Student: The target is a reactive intermediate/imine deaminase, with this sequence: MKEVLFSKDAPVPIGPYSQAIKTGNLIFLSGQIGINPSTGSLFTTLEEQFHQIMKNIQAILKISNASLDSIIKTTIFITNMSEFPQINDLYKQYFTSSFPARSTVEVSKLPKSALIEIEAIAWAP

The starting binder is a nanobody: QVQLQESGGGLVQAGGSLRLSCTTSGFTISSGVLSWFRQAPGEEREFVGAILGSTGAADYADSVKGRFTISRDNAKNTFYLQMNSLKTEDTAVYYCAALRLGQTVAESNFAYWGQGTQVTVSS

Predicted structure:
């Protein structure tokens, strides 16, 4: 019923959570931040963090033979809403047909002082 | 003091099977990320696969997917590598390792290592 997903190509969990949970055809992904896999530290820029987040999400979805186009909902947490136009420009590059439902929320802090965190829900029959 | 000890290596014919064990002490496997690496002569150590001790979820290098399976027995504080359909290119020294959390399963992120066990696959 509840399947724990784990990808070697995304950051392993550092606490009591899973990278994602699949139940039926729905996949619920934990929020991702832009940790540089070579150094273990955050990338410096928003653009770098964004691209790494999408790589992490993609790696996790691949475990269930799903892709970024399987995403039906994203929630984007940012620390500076003035970055919203740049986020839109980056975001649109990752979807080929229809865009997911989306929320964007400004928060005071994110884990490890990240600039952006994205969580997602996907549909994978 | 954390100790990891591999066992079960040996000589096996191509197409055969072998099961490696990694017994741990001083480290509770149910809370860790447990991995197997291998090193062929003259090559760099390569990732084989990893398992989450808490859930049993695992992932593997593409070169071994479908042939190798990692499992664990939390009661024995031991995890295993079942190797099926072995090929001569699987010949290597196999190492078990335990991971610092929060990073990918790259070799540099593992804090504890076993001594290695030789697996030789003959044609």

Where does it sit?

Tutor: On a site made mostly of loops, including target Phe6 to Ile14 and the stretch around Pro37, beside Val4 on a strand. Numbering is sequential along each chain. All structures and binding outcomes here are computed, not measured. Each design mutates the best binder so far, called the reference.

Student: Binder Asp59 in CDR2 lies against target Phe6, Ser7 and Lys8 and hydrogen-bonds to the Lys8 backbone. Val105 in CDR3 also touches that lysine. What about Asp59 to Tyr with Val105 to Met?

Tutor: Predicted binding is much weaker, with no reliable pose. Tyrosine may sacrifice the hydrogen bond, though either mutation could be responsible.

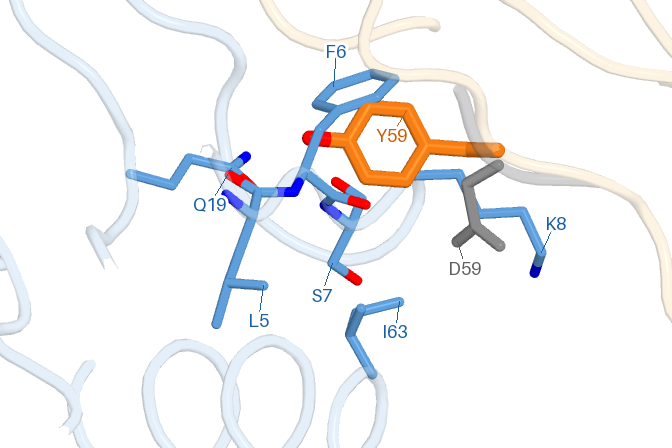
Asp59 to Tyr, overlaid on the reference near target Phe6 and Lys8, with the old side chain gray, the new orange and target residues blue. Only one of the repeated predictions is pictured each time, with dashes for its possible hydrogen bonds; the text goes by what most predictions agree on, which may be fewer bonds.

Student: In CDR3, Gln103 touches target Gly40 and shares a backbone hydrogen bond with Val12, while Thr104 grazes target Lys8 through Pro11 and Pro37. How do Gln103 to Phe and Thr104 to Ser fare?

Tutor: They are predicted to weaken binding greatly. The nanobody has no dependable placement, so contacts cannot explain why.

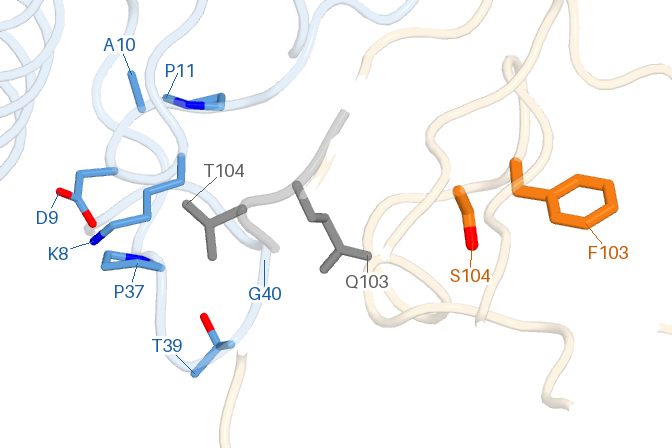
Gln103 to Phe and Thr104 to Ser, overlaid near target Pro11, Pro37 and Gly40.

Student: Take Leu52 to Phe, Leu101 to Tyr and Gly102 to Ile. Leu52 in CDR2 rests on target Phe6 and Pro13. In CDR3, Leu101 brushes target Ile14, and Gly102 skims target Pro11 through Ile14.

Tutor: Predicted binding is far weaker, and the pose is uncertain. Every mutation adds bulk beside the same target loop, so crowding is plausible.

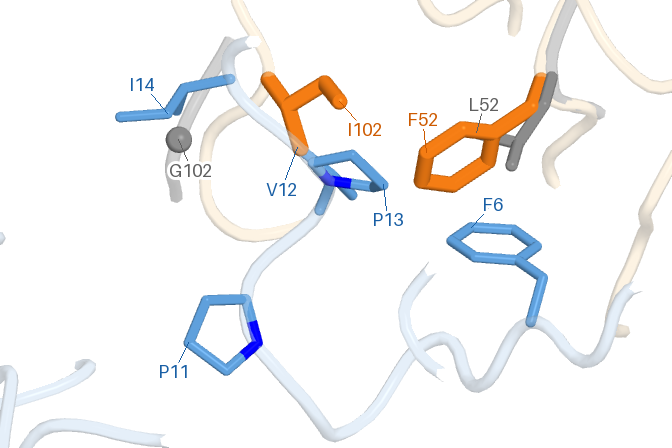
Leu52 to Phe and Gly102 to Ile, overlaid near target Phe6, Pro13 and Ile14.

Student: And Thr55 to Gln, Ala57 to Leu and Thr104 to Asn? The first two, in CDR2, contact target Val4, and Thr104 has its light contacts, including target Pro37.

Tutor: These are predicted to weaken binding sharply, leaving no clear pose. Two larger side chains may not fit together around target Val4, but Asn104 could also contribute.

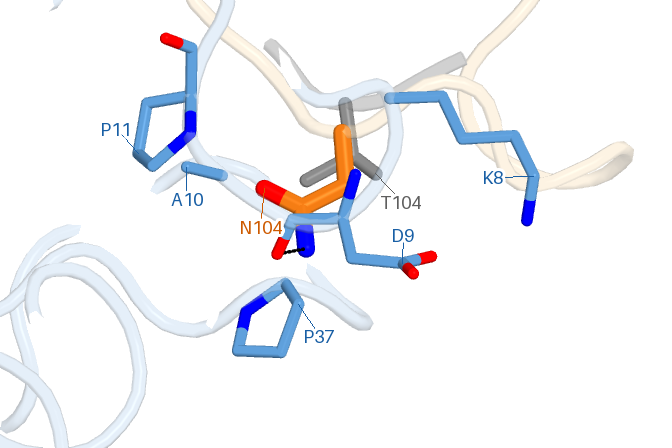
Thr104 to Asn, near target Lys8, Pro11 and Pro37.

Student: What of Ala57 to Tyr, Leu99 to Trp and Gly102 to Gln? Ala57 meets target Val4, Leu99 in CDR3 just reaches target Val12, and Gly102 skims that same loop.

Tutor: Binding is predicted to be much weaker, without a settled pose. Alanine and glycine may occupy tight spaces, although this design isolates neither.

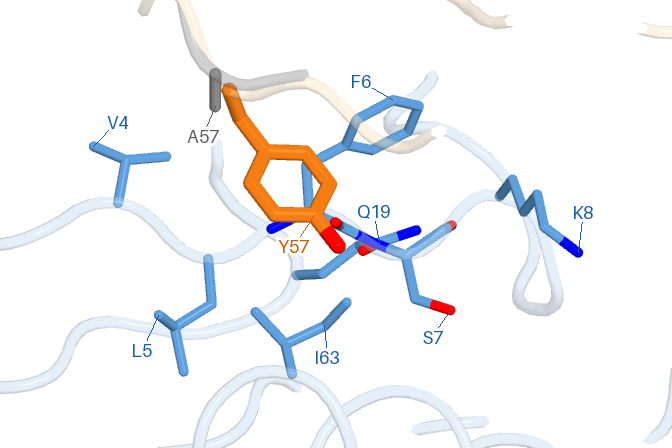
Ala57 to Tyr, overlaid near target Val4 and Phe6.

Student: Suppose we pair Leu101 to Gln with Thr104 to Ser, changing the residues that brush target Ile14 and Pro37.

Tutor: Predicted binding is far weaker, and no trustworthy pose emerges. Such light contacts do not explain so large a loss. The starting nanobody remains the reference.

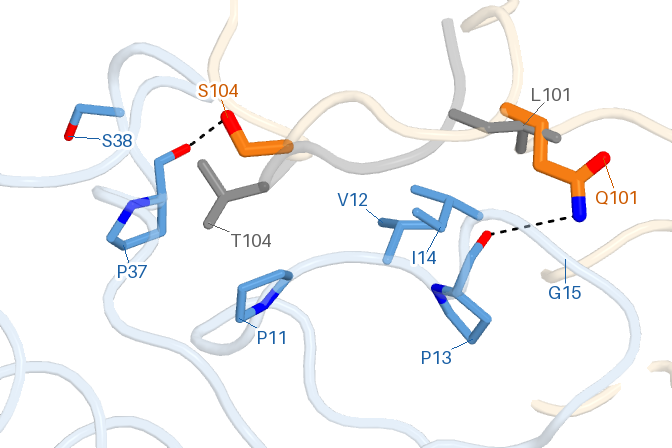
Leu101 to Gln and Thr104 to Ser, near target Ile14 and Pro37.

Student: What about Leu101 to Gln, Gln103 to Phe and Thr104 to Ser together? Gln103 contacts target Val12 and Gly40, while the other two touch the target only lightly.

Tutor: This combination is predicted to strengthen binding and becomes the reference. Phe103 keeps the backbone bond to target Val12 and the Gly40 contact, and adds target Ile35, a suitable nonpolar partner for its ring. Gln101 makes no lasting contact, and Ser104 grazes target Val12 and Pro37. Both pairs tried earlier fare badly, so the mutations appear to depend on one another in a way the contacts do not explain.

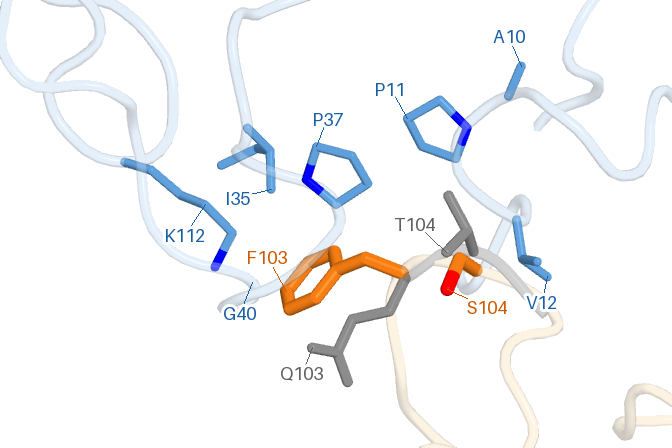
Gln103 to Phe and Thr104 to Ser, near target Val12, Ile35 and Pro37.

Student: From there, consider Ala58 to Val, Asp59 to Ile and Ser104 to Trp. Ala58 in CDR2 brushes target Phe6, Asp59 bonds to the target Lys8 backbone, and Ser104 grazes target Pro37.

Tutor: Predicted binding weakens greatly, with no reliable placement. An isoleucine side chain cannot hydrogen-bond, and tryptophan may crowd the target loops. Either could matter.

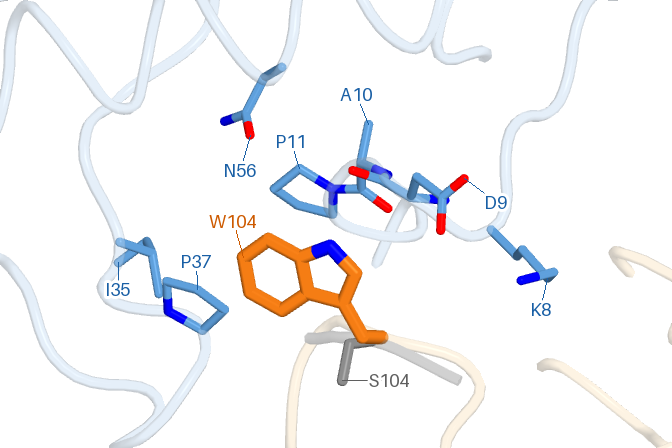
Ser104 to Trp, near target Pro11, Ile35 and Pro37.

Student: How about Gln101 to Lys, Phe103 to Gln and Ser104 to Thr? Gln101 has no steady partner, Phe103 meets target Val12, Ile35 and Gly40, and Ser104 makes only glancing contact.

Tutor: Predicted binding is essentially unchanged, so the reference stays. Gln103 lies against target Pro11 and Ile14 and hydrogen-bonds to Tyr17 and the Val12 backbone. Thr104 bonds to the target Pro37 backbone, while Lys101 finds no stable partner. This design differs from the start only at 101, yet matches the improved reference, suggesting that lysine suits that position better than leucine.

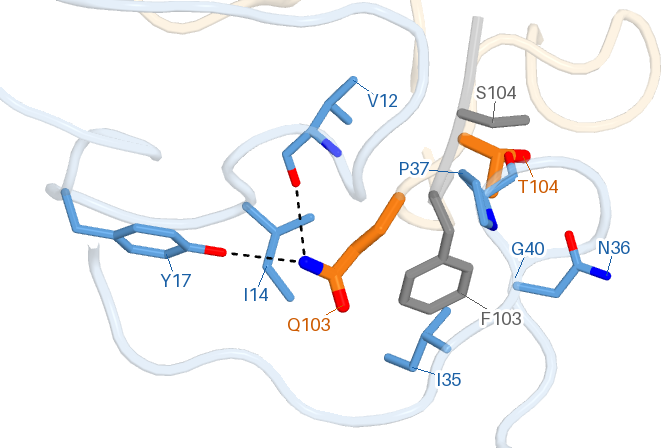
Phe103 to Gln and Ser104 to Thr, near target Val12, Tyr17 and Pro37.

Student: Leu52 rests on target Phe6 and Pro13, and Arg100 in CDR3 just reaches target Ile14. What do Leu52 to Trp and Arg100 to Leu do?

Tutor: They are predicted to weaken binding severely, leaving the pose unresolved. Tryptophan may be too large for leucine's space, or losing arginine may disturb CDR3.

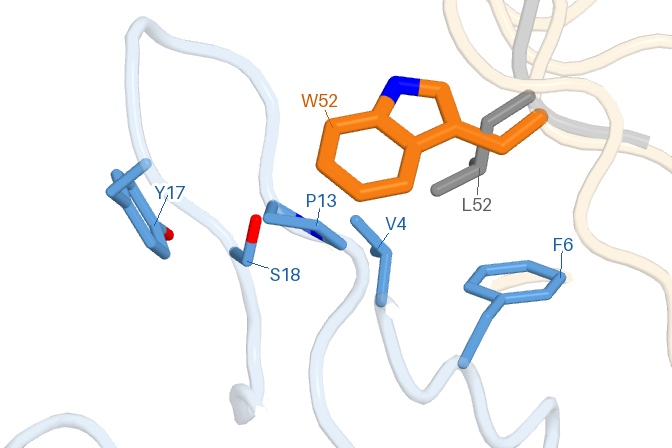
Leu52 to Trp, near target Phe6, Pro13 and Tyr17.

Student: What happens with Thr55 to Ser and Asp59 to Glu? Thr55 touches target Val4, and Asp59 sits against target Phe6 and Lys8, bonding to the lysine's backbone.

Tutor: Predicted binding is far weaker, and the placement is doubtful. Glutamate keeps the charge but is one carbon longer, so the hydrogen bond may need aspartate's exact reach. Ser55 could also play a part.

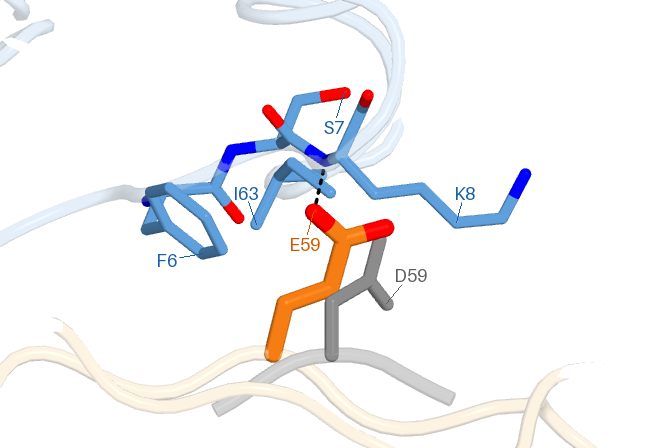
Asp59 to Glu, near target Phe6, Ser7 and Lys8.

Student: And Leu52 to Tyr with Ala57 to Ser, at the contacts with target Phe6, Pro13 and Val4?

Tutor: Predicted binding is much weaker, with no convincing pose. Each aromatic tried at 52 accompanies a large loss, suggesting that rings fit poorly there, though none is tested alone.

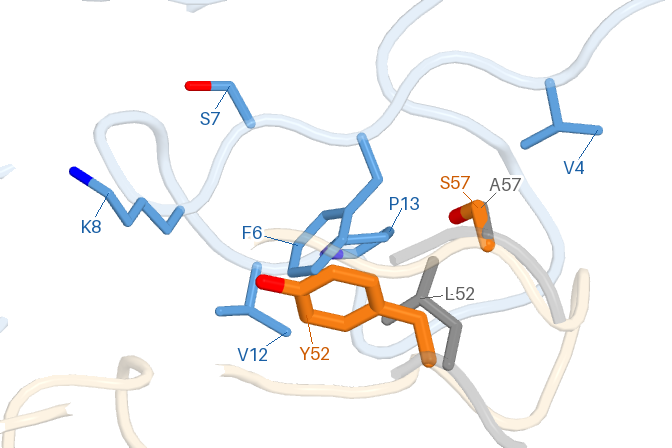
Leu52 to Tyr and Ala57 to Ser, overlaid near target Val4, Phe6 and Pro13.

Student: Thr55 contacts target Val4, and Val105 leans on target Lys8. How does Thr55 to Ser with Val105 to Asp compare?

Tutor: It is predicted to weaken binding. The nanobody shifts, with Ser55 still on target Val4 and binder Gly102 gaining a backbone hydrogen bond to target Ile14. Asp105 makes no lasting contact, even with the oppositely charged lysine. Losing valine's packing may outweigh the new bond.

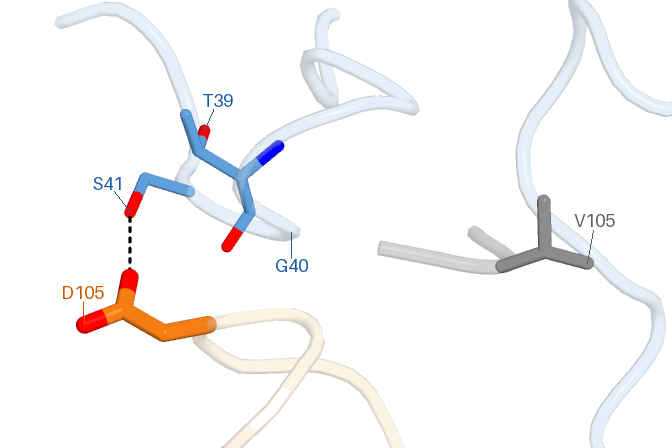
Val105 to Asp, with the reference overlaid on the new pose near target Thr39, Gly40 and Ser41.

Student: Take Ala50 to Asp and Leu52 to Arg. Both CDR2 residues lie on target Phe6, and Leu52 also meets target Pro13.

Tutor: Predicted binding is greatly weakened, and no dependable pose remains. Charged groups are probably costly to bury against this nonpolar patch.

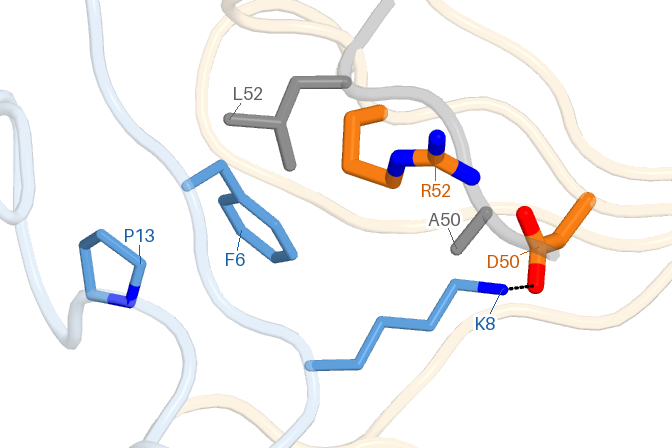
Ala50 to Asp and Leu52 to Arg, near target Phe6, Lys8 and Pro13.

Student: What about Val33 to Ile and Leu99 to Ala? Val33 in CDR1 rests on target Val12, and Leu99 has no consistent contact in the reference.

Tutor: Predicted binding is stronger, and both mutations carry forward. Ile33 stays on target Val12, and Ala99 has no regular partner. Binder Phe103 gains target Pro11 and Ile14, while binder Ala50 loses its packing against target Phe6. Enlarging one side chain and trimming the other may let CDR3 settle closer to the target loop.

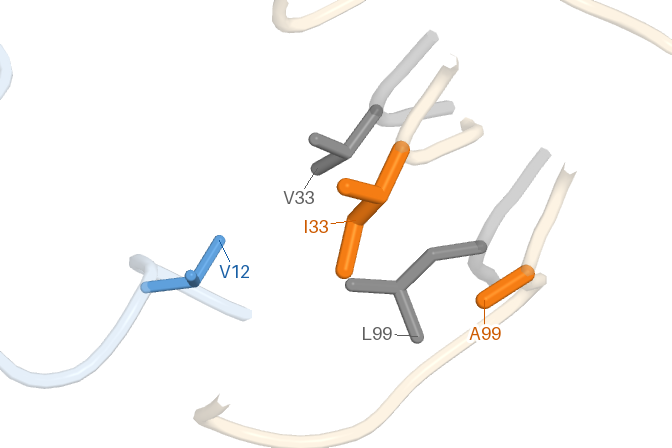
Val33 to Ile and Leu99 to Ala, near target Val12.

Student: Ser104 now hydrogen-bonds to the backbones of target Pro37 and Ser38, and Ala58 still brushes target Phe6. How do Ala58 to Lys and Ser104 to Arg fare?

Tutor: They are predicted to weaken binding sharply. Lys58 only grazes target Phe6. Arg104 lies against target Pro37 and Ser38 but keeps just the Ser38 bond. Binder Leu52 also loses target Pro13, and Phe103 loses a contact with target Lys112, so the long, charged side chains may unsettle the wider interface.

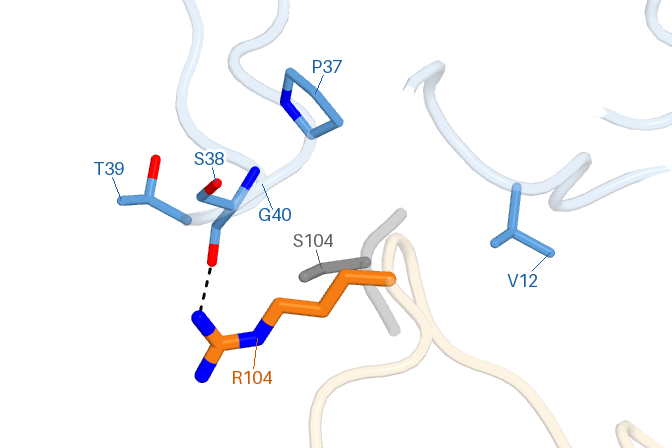
Ser104 to Arg, near target Pro37 and Ser38.

Student: And Thr55 to Met with Ser104 to Thr? Thr55 now only skims target Val4, while Ser104 has those two backbone bonds.

Tutor: This pair is predicted to strengthen binding, giving a new reference. Met55 nestles against target Val4 and Ser18, and Thr104 keeps the bond to target Pro37 alone. Methionine's flexible, nonpolar reach is a plausible cause, though the two effects are not separated.

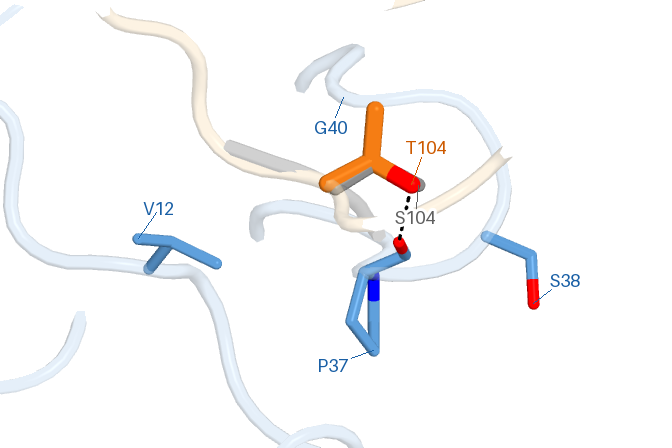
Ser104 to Thr, near target Val12, Pro37 and Ser38.

Student: Consider Met55 to Pro and Phe103 to Gln. Met55 touches target Val4 and Ser18, and Phe103 sits among target Pro11, Ile14, Ile35, Gly40 and Lys112.

Tutor: Predicted binding is weaker, so neither is kept. Pro55 reaches only target Val4. Gln103 retains the backbone bond to target Val12 but loses Gly40 and Lys112. Reduced packing at either position could explain the decline.

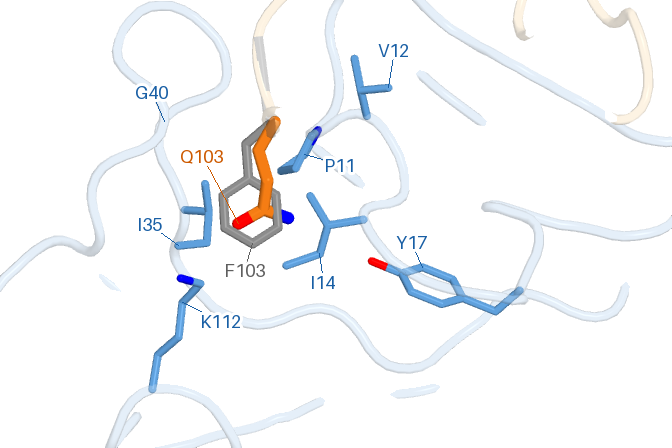
Phe103 to Gln, near target Pro11, Ile14, Ile35 and Lys112.

Student: Which design is best overall?

Tutor: The one carrying Val33 to Ile, Thr55 to Met, Leu99 to Ala, Leu101 to Gln and Gln103 to Phe, with threonine restored at 104. Its predicted binding is far stronger than the start's, and its interface is modelled with confidence. Its sequence is: QVQLQESGGGLVQAGGSLRLSCTTSGFTISSGILSWFRQAPGEEREFVGAILGSMGAADYADSVKGRFTISRDNAKNTFYLQMNSLKTEDTAVYYCAAARQGFTVAESNFAYWGQGTQVTVSS

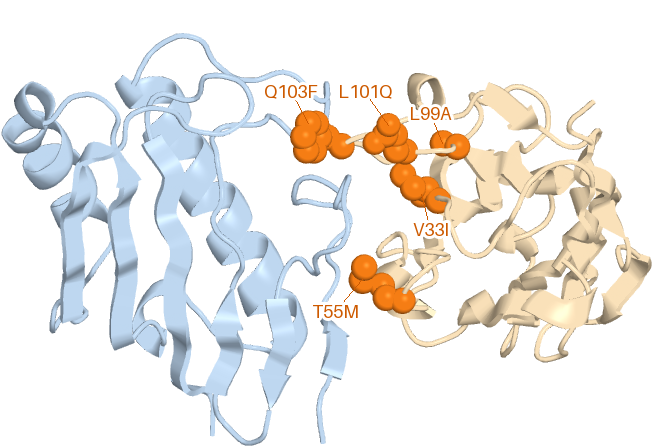
The final complex, with the target pale blue, the binder pale orange and side chains that differ from the start as orange spheres.

Student: So what does this target want from a binder?

Tutor: The predictions favor nonpolar packing, anchored by hydrogen bonds to the target's backbone. Binder Ile33 covers target Val12, Leu52 covers target Phe6 and Pro13, and a long Met55 and small Ala57 share target Val4. Phe103 fills the space between the target loops while its backbone bonds to Val12, although glutamine serves there in one setting. The short polar side chains of Asp59 and Thr104 bond to the backbones of target Lys8 and Pro37, and framework Phe47 also rests on that lysine.

The predictions argue against aromatics at 52, charges at 50, 52 or 105, replacing Asp59, and bulk at 57, 102 or 104. These lessons all come from combined mutations, and positions 101, 103 and 104 especially are best judged together.